Researcher: What are the two starting sequences?

Modeller: The target is GDP-mannose pyrophosphatase from a Candidatus Manganitrophaceae bacterium, possibly one domain of it: MLREIYKGKTIHVFSEEVELPNGKTTTLDLVRHPGASAVVPLKTNGHVILVHQYRHATGGYLYEIPAGKLSKNENPEDCAIRETEEEVGYHVGKLQKLSAIFTAPGFCDEVIHLYLGTELTNTAQKLDEDEIIEIIEIPFEDAMTKIINQNIRDAKSIIGLQLAYREAKHQRLI
The starting binder, a 72-residue minibinder, is: NDYDDDDVYKALTIRQGYKDGDVAQFKIYLKKDGTYAALGTYYDAEKDETYEIDLSDEDIDFLKAVHNRLVQ

Computed backbone of the complex, before any changes:
């Protein structure tokens, strides 16, 4: 039996009575999420682009790869291109799928589609009034050091950067 | 304001939205020779045109401080 508990702007919370594969019945707290795309943007000079993102739930700012929620009926690749343009002002000419990850599968169905983005070109992308976005461009090796030193603590960014680093080395992009 | 990605070691860009979709960008980058360069631009969304913004010495000092805090 599925019971709606809360329908928010982003998340939808349910309580569900389920029979598990072992035959036991239990009640689960479940969160539905529309999903997201995230891009590791890599420039020809070997730099990656990160956003200094405020995350109220964590109490502060995080370094993250650009990412955003899927819109209704939006495929992950279109979302990846759109969100990178909106957040960091670059059009991504070439996308390569790296992975699709569950972020909190114990209670949430959020999937983040991870991409390596190359062939970057500047765009004149609009922002909302009073929106401020802080962007850093650093050598890929410096981003990897930030992971090791725990300066990057966002899970999708850690996973995305590590997968993208391996792929970029394999292709000799870096 | 000549700018070459191959000379850049690390960069910070601040993008700020204004009325009607206009965007200011303030970029400061540390060059490989250890010197800084800075560039301000303003995108006029209605005209679909971008032009340079003059940056004062105070503006540049602020951008250097933010760069040191966020990019190091």
């Amino acid at each position: 039996m599925l019971r709606e508990i809360y329908k928010g702007k982003t998340i939808h919370v349910f309580s569900e009575e389920v029979e598990l594969p072992n035959g036991k019945t239990t009640t689960l707290d479940l969160v539905r999420h529309p999903g997201a795309s995230a891009v590791v943007p890599l420039k020809t000079n070997g730099h990656v682009i990160l956003v200094h993102q405020y995350r109220h739930a964590t109490g502060g700012y995080l370094y993250e790869i650009p990412a955003g929620k899927l819109s209704k009926n939006e495929n992950p690749e279109d979302c990846a291109i759109r969100e990178t343009e909106e957040e960091v002002g670059y059009h991504v000419g070439k996308l390569q799928k790296l992975s699709a990850i569950f972020t909190a599968p114990g209670f949430c169905d959020e999937v983040i589609h991870l991409y390596l983005g190359t062939e970057l070109t500047n765009t004149a992308q609009k922002l909302d009034e009073d929106e401020i976005i802080e962007i850093i461009e650093i050598p890929f090796e410096d981003a990897m050091t930030k992971i090791i030193n725990q300066n990057i603590r966002d899970a999708k960014s850690i996973i995305g950067l590590q997968l993208a680093y391996r792929e970029a080395k394999h292709q000799r992009l870096i | 304001n000549d700018y070459d990605d191959d000379d850049v070691y690390k960069a910070l860009t601040i993008r700020q939205g204004y009325k009607d979709g206009d965007v200011a960008q303030f970029k400061i980058y540390l060059k490989k020779d250890g010197t800084y360069a800075a560039l301000g631009t303003y995108y006029d969304a209605e005209k679909d045109e971008t032009y340079e913004i003059d940056l004062s010495d105070e503006d540049i000092d602020f951008l250097k401080a933010v760069h040191n805090r966020l990019v190091q």

Researcher: Where does the binder sit, and how solid is this picture?

Modeller: Structures and binding effects alike are computed here; none has been measured. In the model, the binder's first strand runs along target strand Asp130 to Pro139. Binder residues Ala11, Thr13, Arg15 and Gly17 pair with it backbone to backbone. The binder's C-terminal helix covers His52, Glu134 and Ile136, while Val23, Tyr43 and Ala45 lie near target loop Thr123 to Glu129. The site mixes greasy patches with many acidic residues.

Researcher: Before I put Y9N and R15Y on the order sheet, tell me: do these first-strand swaps hurt binding to the target?

Modeller: Yes, binding is predicted to suffer badly. Tyr9 starts with a backbone hydrogen bond to target His47 and contact with Pro139. The Arg15 side chain hydrogen-bonds to the backbones of Glu86 and Gln125 and lies against Val88, Leu127 and Ile135. The new design has no reliable predicted placement, so its contacts can't explain the drop or divide the blame. The starting design remains the running best.

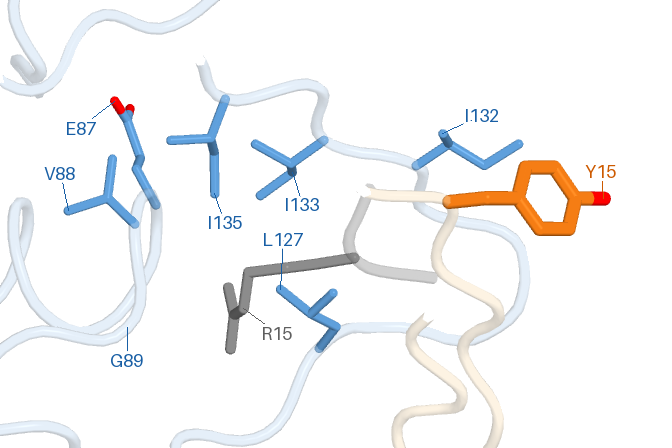
Close-up of R15Y laid onto the earlier design's pose, with the old side chain gray, the new one orange and target residues including Val88, Leu127 and Ile135 blue. The close-ups each come from a single predicted structure, whose polar contacts are dashed; the description keeps to bonds found in a majority of the models.

Researcher: Weaker or stronger: the binder with Q16M and Y18A, also on the first strand?

Modeller: Neither; predicted binding is about the same. Met16 rests on target Ile132 just as Gln16 did. Tyr18 only grazed Leu127, Asp128 and Glu129, and Ala18 still grazes Glu129. Little contact changes, which fits the flat result. Neither swap is carried forward.

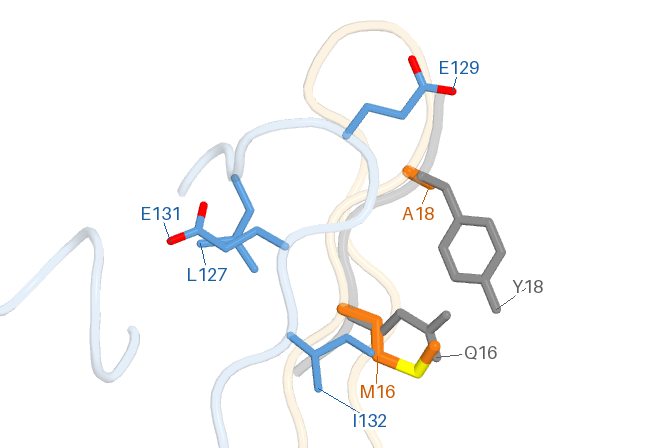
Close-up of Q16M and Y18A, with target residues Leu127, Glu129, Glu131 and Ile132.

Researcher: Claim: the K10Y, G17R variant is a better binder than the running best. Agree or disagree?

Modeller: Disagree; it is predicted to bind far worse. Lys10 had a salt bridge with target Asp142 and contact with Ile138, while Gly17 paired through its backbone with Asp130 and Glu131. Again the model offers no dependable placement, so the cause stays open. The running best is unchanged.

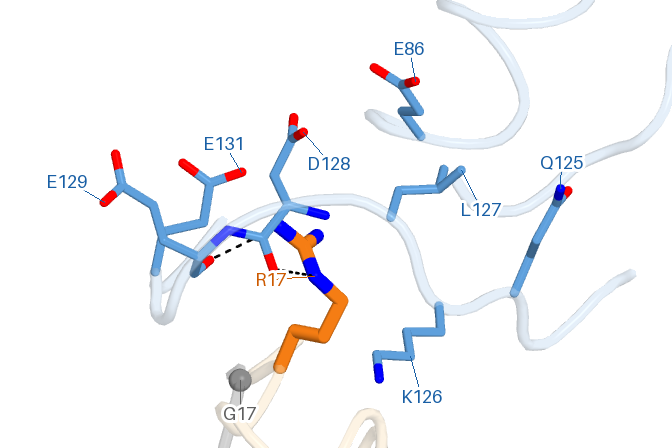
Close-up of G17R, with target residues including Glu86, Leu127, Glu129 and Glu131.

Researcher: Would a design with Y9L, G17R and the helix swap L70I hurt the binder's grip on the target?

Modeller: Yes, the prediction is weaker binding. Leu9 merely brushes His47 and Pro139. Arg17 reaches the Lys126 backbone and Leu127, but the backbone pairing of Gly17 with Asp130 and Glu131 is gone. Ile70 keeps Leu70's contacts with His52, Glu134 and Tyr63. Losing the strand pairing may contribute, though the three swaps can't be separated. None is kept.

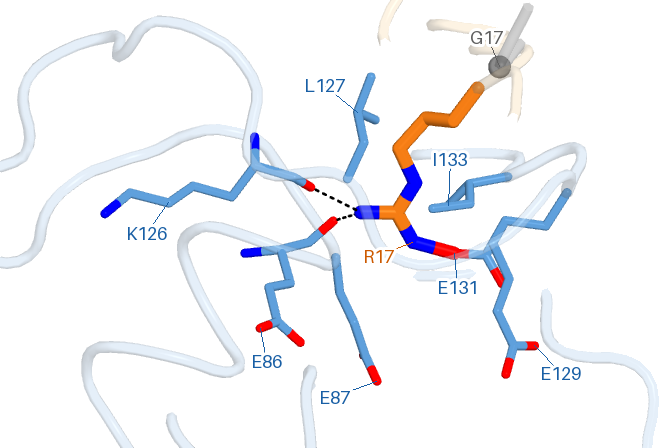
Close-up of G17R, with target residues including Glu86, Lys126, Leu127 and Glu131.

Researcher: Tell me what L12I, K19D and I60N do to affinity for the target.

Modeller: They lower it, by prediction. Asp19 puts a negative charge near target Glu129 and Asp130, where Lys19 was positive; that repulsion is a plausible cost. Ile12 now touches Glu134, and Arg69 gains a salt bridge with it, but Lys10 loses its bridge to Asp142, and Val23 and Ala45 lose Lys126. Residue 60 has no steady target contact either way. The running best stands.

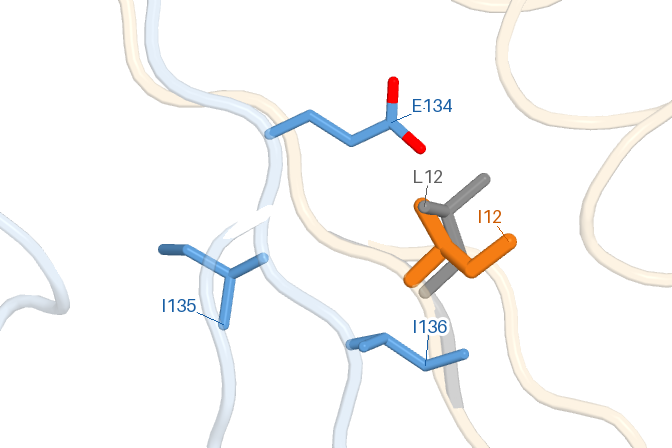
Close-up of L12I, with target residues Glu134, Ile135 and Ile136.

Researcher: Before I put L12A, G17R and L70I on the order sheet, tell me: do they hurt binding to the target?

Modeller: Yes, predicted binding suffers. Yet Arg17 is busy here: it keeps backbone pairing with Glu131, adds a salt bridge to it and hydrogen-bonds to the Glu86 backbone. Ala12 grazes Ile135 and Ile136 as Leu12 did, and Ile70 keeps its predecessor's contacts. Meanwhile Arg15 loses the Gln125 backbone and Leu127. Perhaps the newcomer disturbs that neighbour, but the combination hides which swap matters. None is kept.

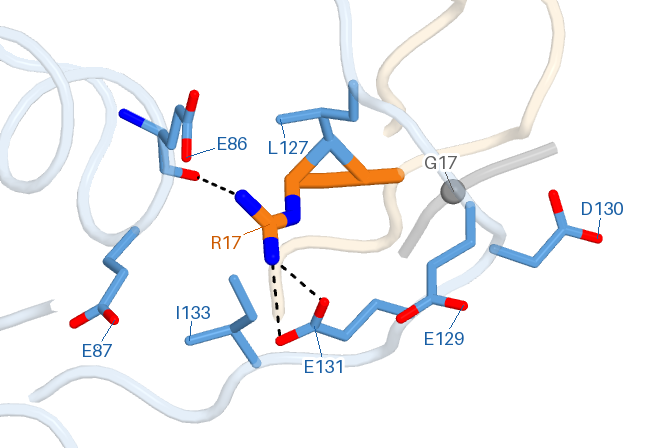
Close-up of G17R, with target residues including Glu86, Leu127, Asp130 and Glu131.

Researcher: Weaker or stronger: the binder with D5P, R15Y and Q72E?

Modeller: Weaker, and by a large predicted margin. Pro5 keeps the backbone hydrogen bond to Asn45 but can't replace Asp5's salt bridge with target Lys43. Tyr15 keeps the backbone pairing with Ile133 and touches Gln125 and Ile135, but loses Arg15's side-chain hydrogen bonds and its contact with Val88 and Leu127. Glu72 only grazes Lys146. Lost charge and polar contacts probably matter, in unknown shares. The running best is still the starting design.

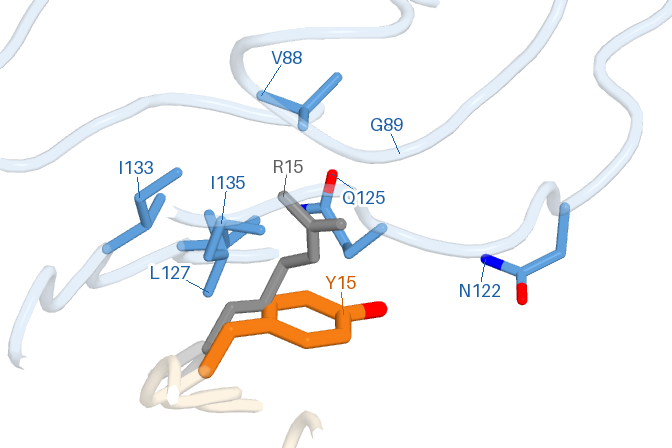
Close-up of R15Y, with target residues including Val88, Gln125, Leu127 and Ile135.

Researcher: Claim: the Y9L, Q25E variant is a better binder than the running best. Agree or disagree?

Modeller: Agree; it is predicted to bind better. The contacts don't explain why. Leu9 gives up Tyr9's backbone hydrogen bond to His47 and only brushes that residue and Pro139, while residue 25 has no steady target contact before or after. The one gain is Ala11 settling against Glu137. Both swaps are carried forward into a new running best.

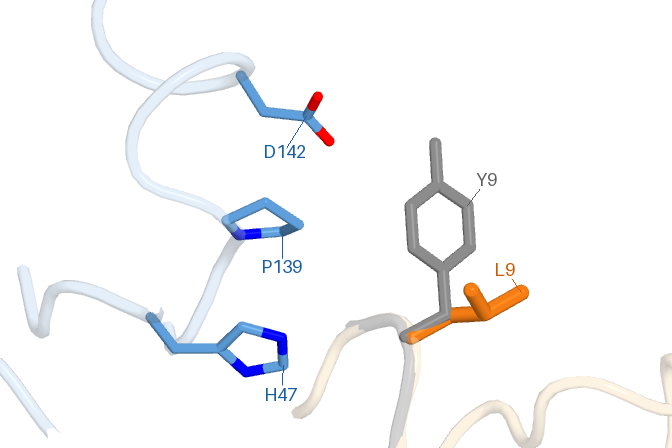
Close-up of Y9L, with target residues His47, Pro139 and Asp142.

Researcher: Would adding D6N, L12A and K27R hurt the binder's grip on the target?

Modeller: No, it is predicted to improve it. On the second strand, Lys27 was just grazing target Tyr90; Arg27 makes a salt bridge with Glu137, despite sitting near the like charge of Lys43. Arg69 also gains a salt bridge with Glu134, and Arg15 reaches the Glu87 backbone. Against that, Lys10 loses Asp142. Asn6 and Ala12 keep their predecessors' light contacts. Better charge pairing is a reasonable inference, but no single swap earns the credit. All three join the running best.

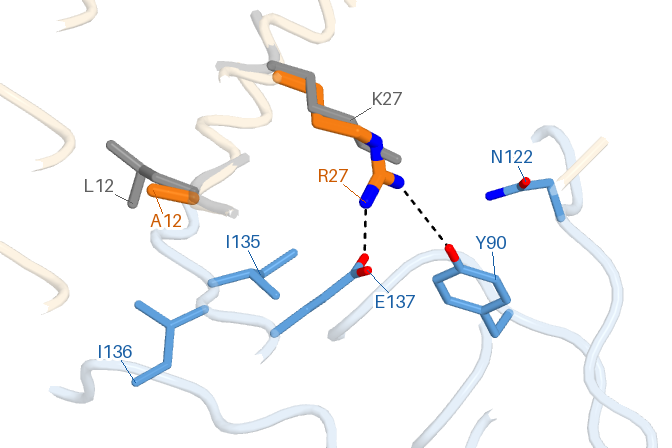
Close-up of K27R and L12A, with target residues including Tyr90, Ile135, Ile136 and Glu137.

Researcher: Tell me what I14M, R15I and Q72S do to affinity for the target.

Modeller: They lower it, the model suggests. Ile15 keeps the backbone pairing with Ile133 and contact with Leu127 and Ile135, but its side chain can't form Arg15's hydrogen bonds to the Glu86 and Glu87 backbones. That is a likely part of the loss. Met14 gains contact with Ile132, and Ser72 drops a faint touch on Lys146. Val23 and Tyr43 also lose their loop contacts. None of these swaps is kept.

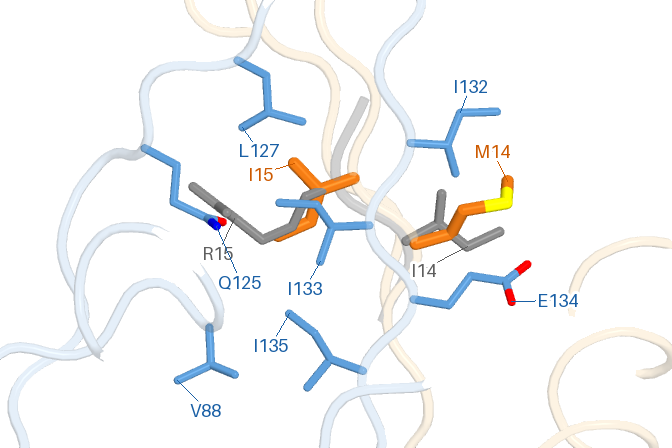
Close-up of R15I and I14M, with target residues including Val88, Leu127, Ile132 and Ile135.

Researcher: Before I put K19Y, Y43I and R69Y on the order sheet, tell me: do they hurt binding to the target?

Modeller: Yes, binding is predicted to suffer. On the helix, Tyr69 swaps Arg69's salt bridge with target Glu134 for contact with His52. Tyr19 now rests on Glu129, and Ile43 still covers Ala124 as Tyr43 did. Losing a positive charge beside Glu134 may weigh most, though the swaps aren't tested apart. The running best holds.

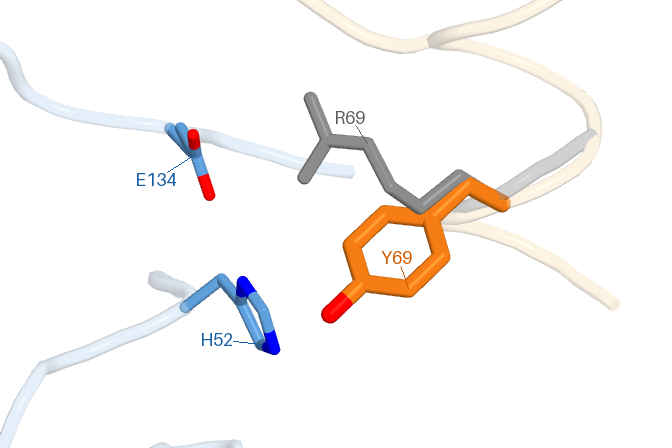
Close-up of R69Y, with target residues His52 and Glu134.

Researcher: Weaker or stronger: the binder with R15I, V23Y and A45K?

Modeller: Weaker, with a large predicted drop. The whole pose shifts. Ile15 only grazes Ile132 and Ile133, and Asp5 loses both Lys43 and Asn45. Tyr23 touches Ala124 and Lys126 but not Leu127; Lys45 loses Ala45's contact with Lys126, perhaps because like charges repel. With so much moving, no one swap can be blamed. All three are dropped.

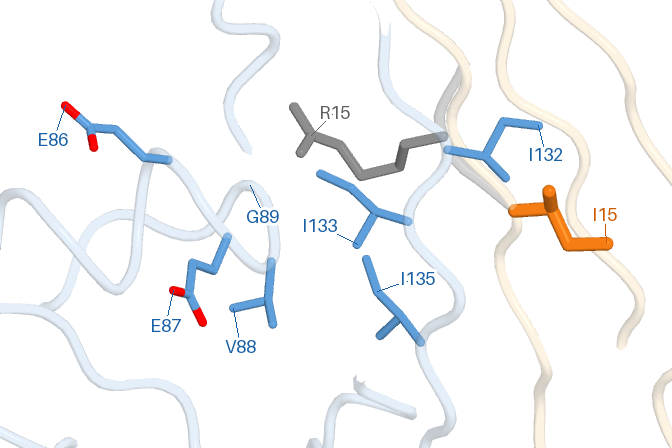
Close-up of R15I, with target residues including Glu86, Val88, Ile133 and Ile135.

Researcher: Claim: the A12R, R15S, D22E variant is a better binder than the running best. Agree or disagree?

Modeller: Disagree; it is predicted to bind far worse. Arg12 looks attractive alone, with a salt bridge to target Glu134 and a hydrogen bond to Tyr63. But the small Ser15 reaches only Gln125 with its side chain, giving up the Glu86 and Glu87 backbones and the greasy contacts, though its backbone still pairs with Ile133. Leu70 and Val71 also lose contacts, and Glu22 has none. Ser15's short reach is one plausible cause among several. The running best stays.

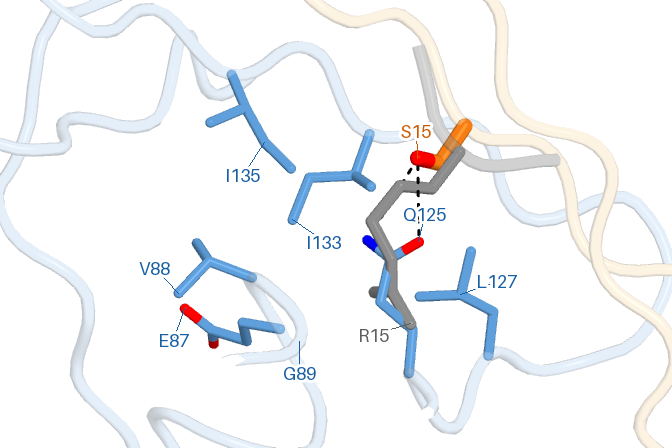
Close-up of R15S, with target residues including Val88, Gln125, Leu127 and Ile135.

Researcher: Would T13W, with A65K and V71L on the helix, hurt the binder's grip on the target?

Modeller: No, the prediction is tighter binding. Thr13 offered just its backbone pairing with target Ile135. Trp13 keeps that, covers Ile49, Tyr90, Ile135 and Glu137, and adds a side-chain hydrogen bond to the Val88 backbone. Its large aromatic surface suits this partly greasy patch and plausibly drives the gain. Arg27 now lies on Tyr90, Leu71 still covers Ile136, and Lys65 touches nothing steadily. All three swaps are carried forward, though they aren't separated.

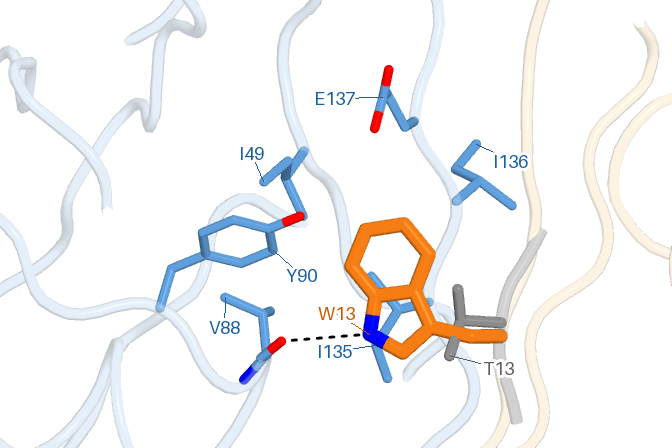
Close-up of T13W, with target residues including Ile49, Val88, Tyr90 and Glu137.

Researcher: Tell me what A11S, Q16L and G17N do to affinity for the target.

Modeller: They lower it sharply, by prediction. Ser11 keeps its backbone pairing with Glu137, and Leu16 keeps contact with Ile132. Asn17 gains a hydrogen bond to the Glu86 backbone and contact with Leu127, but pairs only with Glu131, no longer with Asp130. Trp13 loses its hydrogen bond to Val88, and Val8 its contact with His47. Disturbed strand pairing may be involved, but the blame stays shared. None is kept.

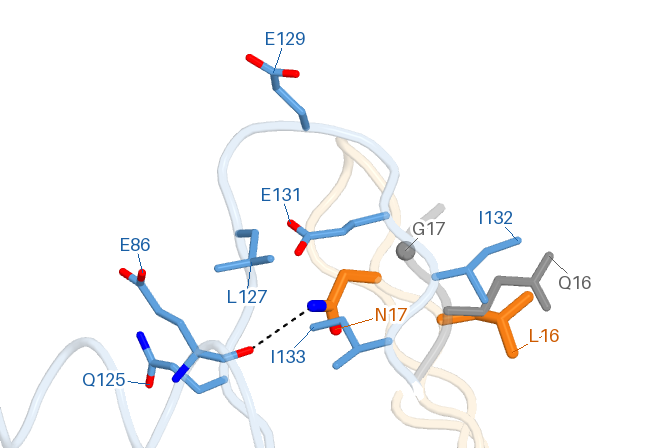
Close-up of G17N and Q16L, with target residues including Glu86, Leu127, Glu131 and Ile132.

Researcher: Which design finishes as the overall best?

Modeller: The one with T13W, A65K and V71L, built on Y9L, Q25E, D6N, L12A and K27R. It is predicted to bind far better than the starting design, with a confidently modelled interface. Its sequence is: NDYDDNDVLKAAWIRQGYKDGDVAEFRIYLKKDGTYAALGTYYDAEKDETYEIDLSDEDIDFLKKVHNRLLQ

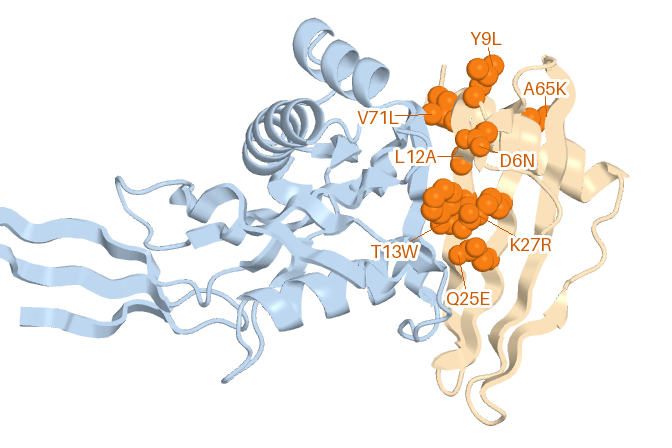
The whole final complex, with the target pale blue, the binder pale orange and the side chains that differ from the start shown as orange spheres.

Researcher: So what does this target want from a binder?

Modeller: The predictions favor a first strand that pairs cleanly with target residues Asp130 to Glu137. At binder position 13, they favor a broad aromatic such as Trp over Ile49 and Tyr90. Position 15 wants Arg, long enough to combine hydrogen bonds to the target's backbone with greasy contact; every design with Tyr, Ile or Ser there is predicted to lose, though always alongside other swaps.

Keep Gly at 17. Arg and Asn both appear only in losing designs, even when they gain contacts, but neither is tested alone. Position 16 looks more forgiving, since Met is part of a neutral design.

Charge should complement the target: Asp5 facing Lys43, Arg27 near Glu137 and Tyr90, Arg69 facing Glu134. Avoid a negative residue at 19, near Glu129 and Asp130. On the helix, greasy side chains at 70 and 71 suit Ile136, and Val23 suits the Lys126 and Leu127 loop.

Positions 9 and 12 teach caution: Leu9 and Ala12 each appear in both winning and losing designs, so their own effects remain unsettled. And a new contact is no guarantee: several designs gain one and are still predicted to bind worse.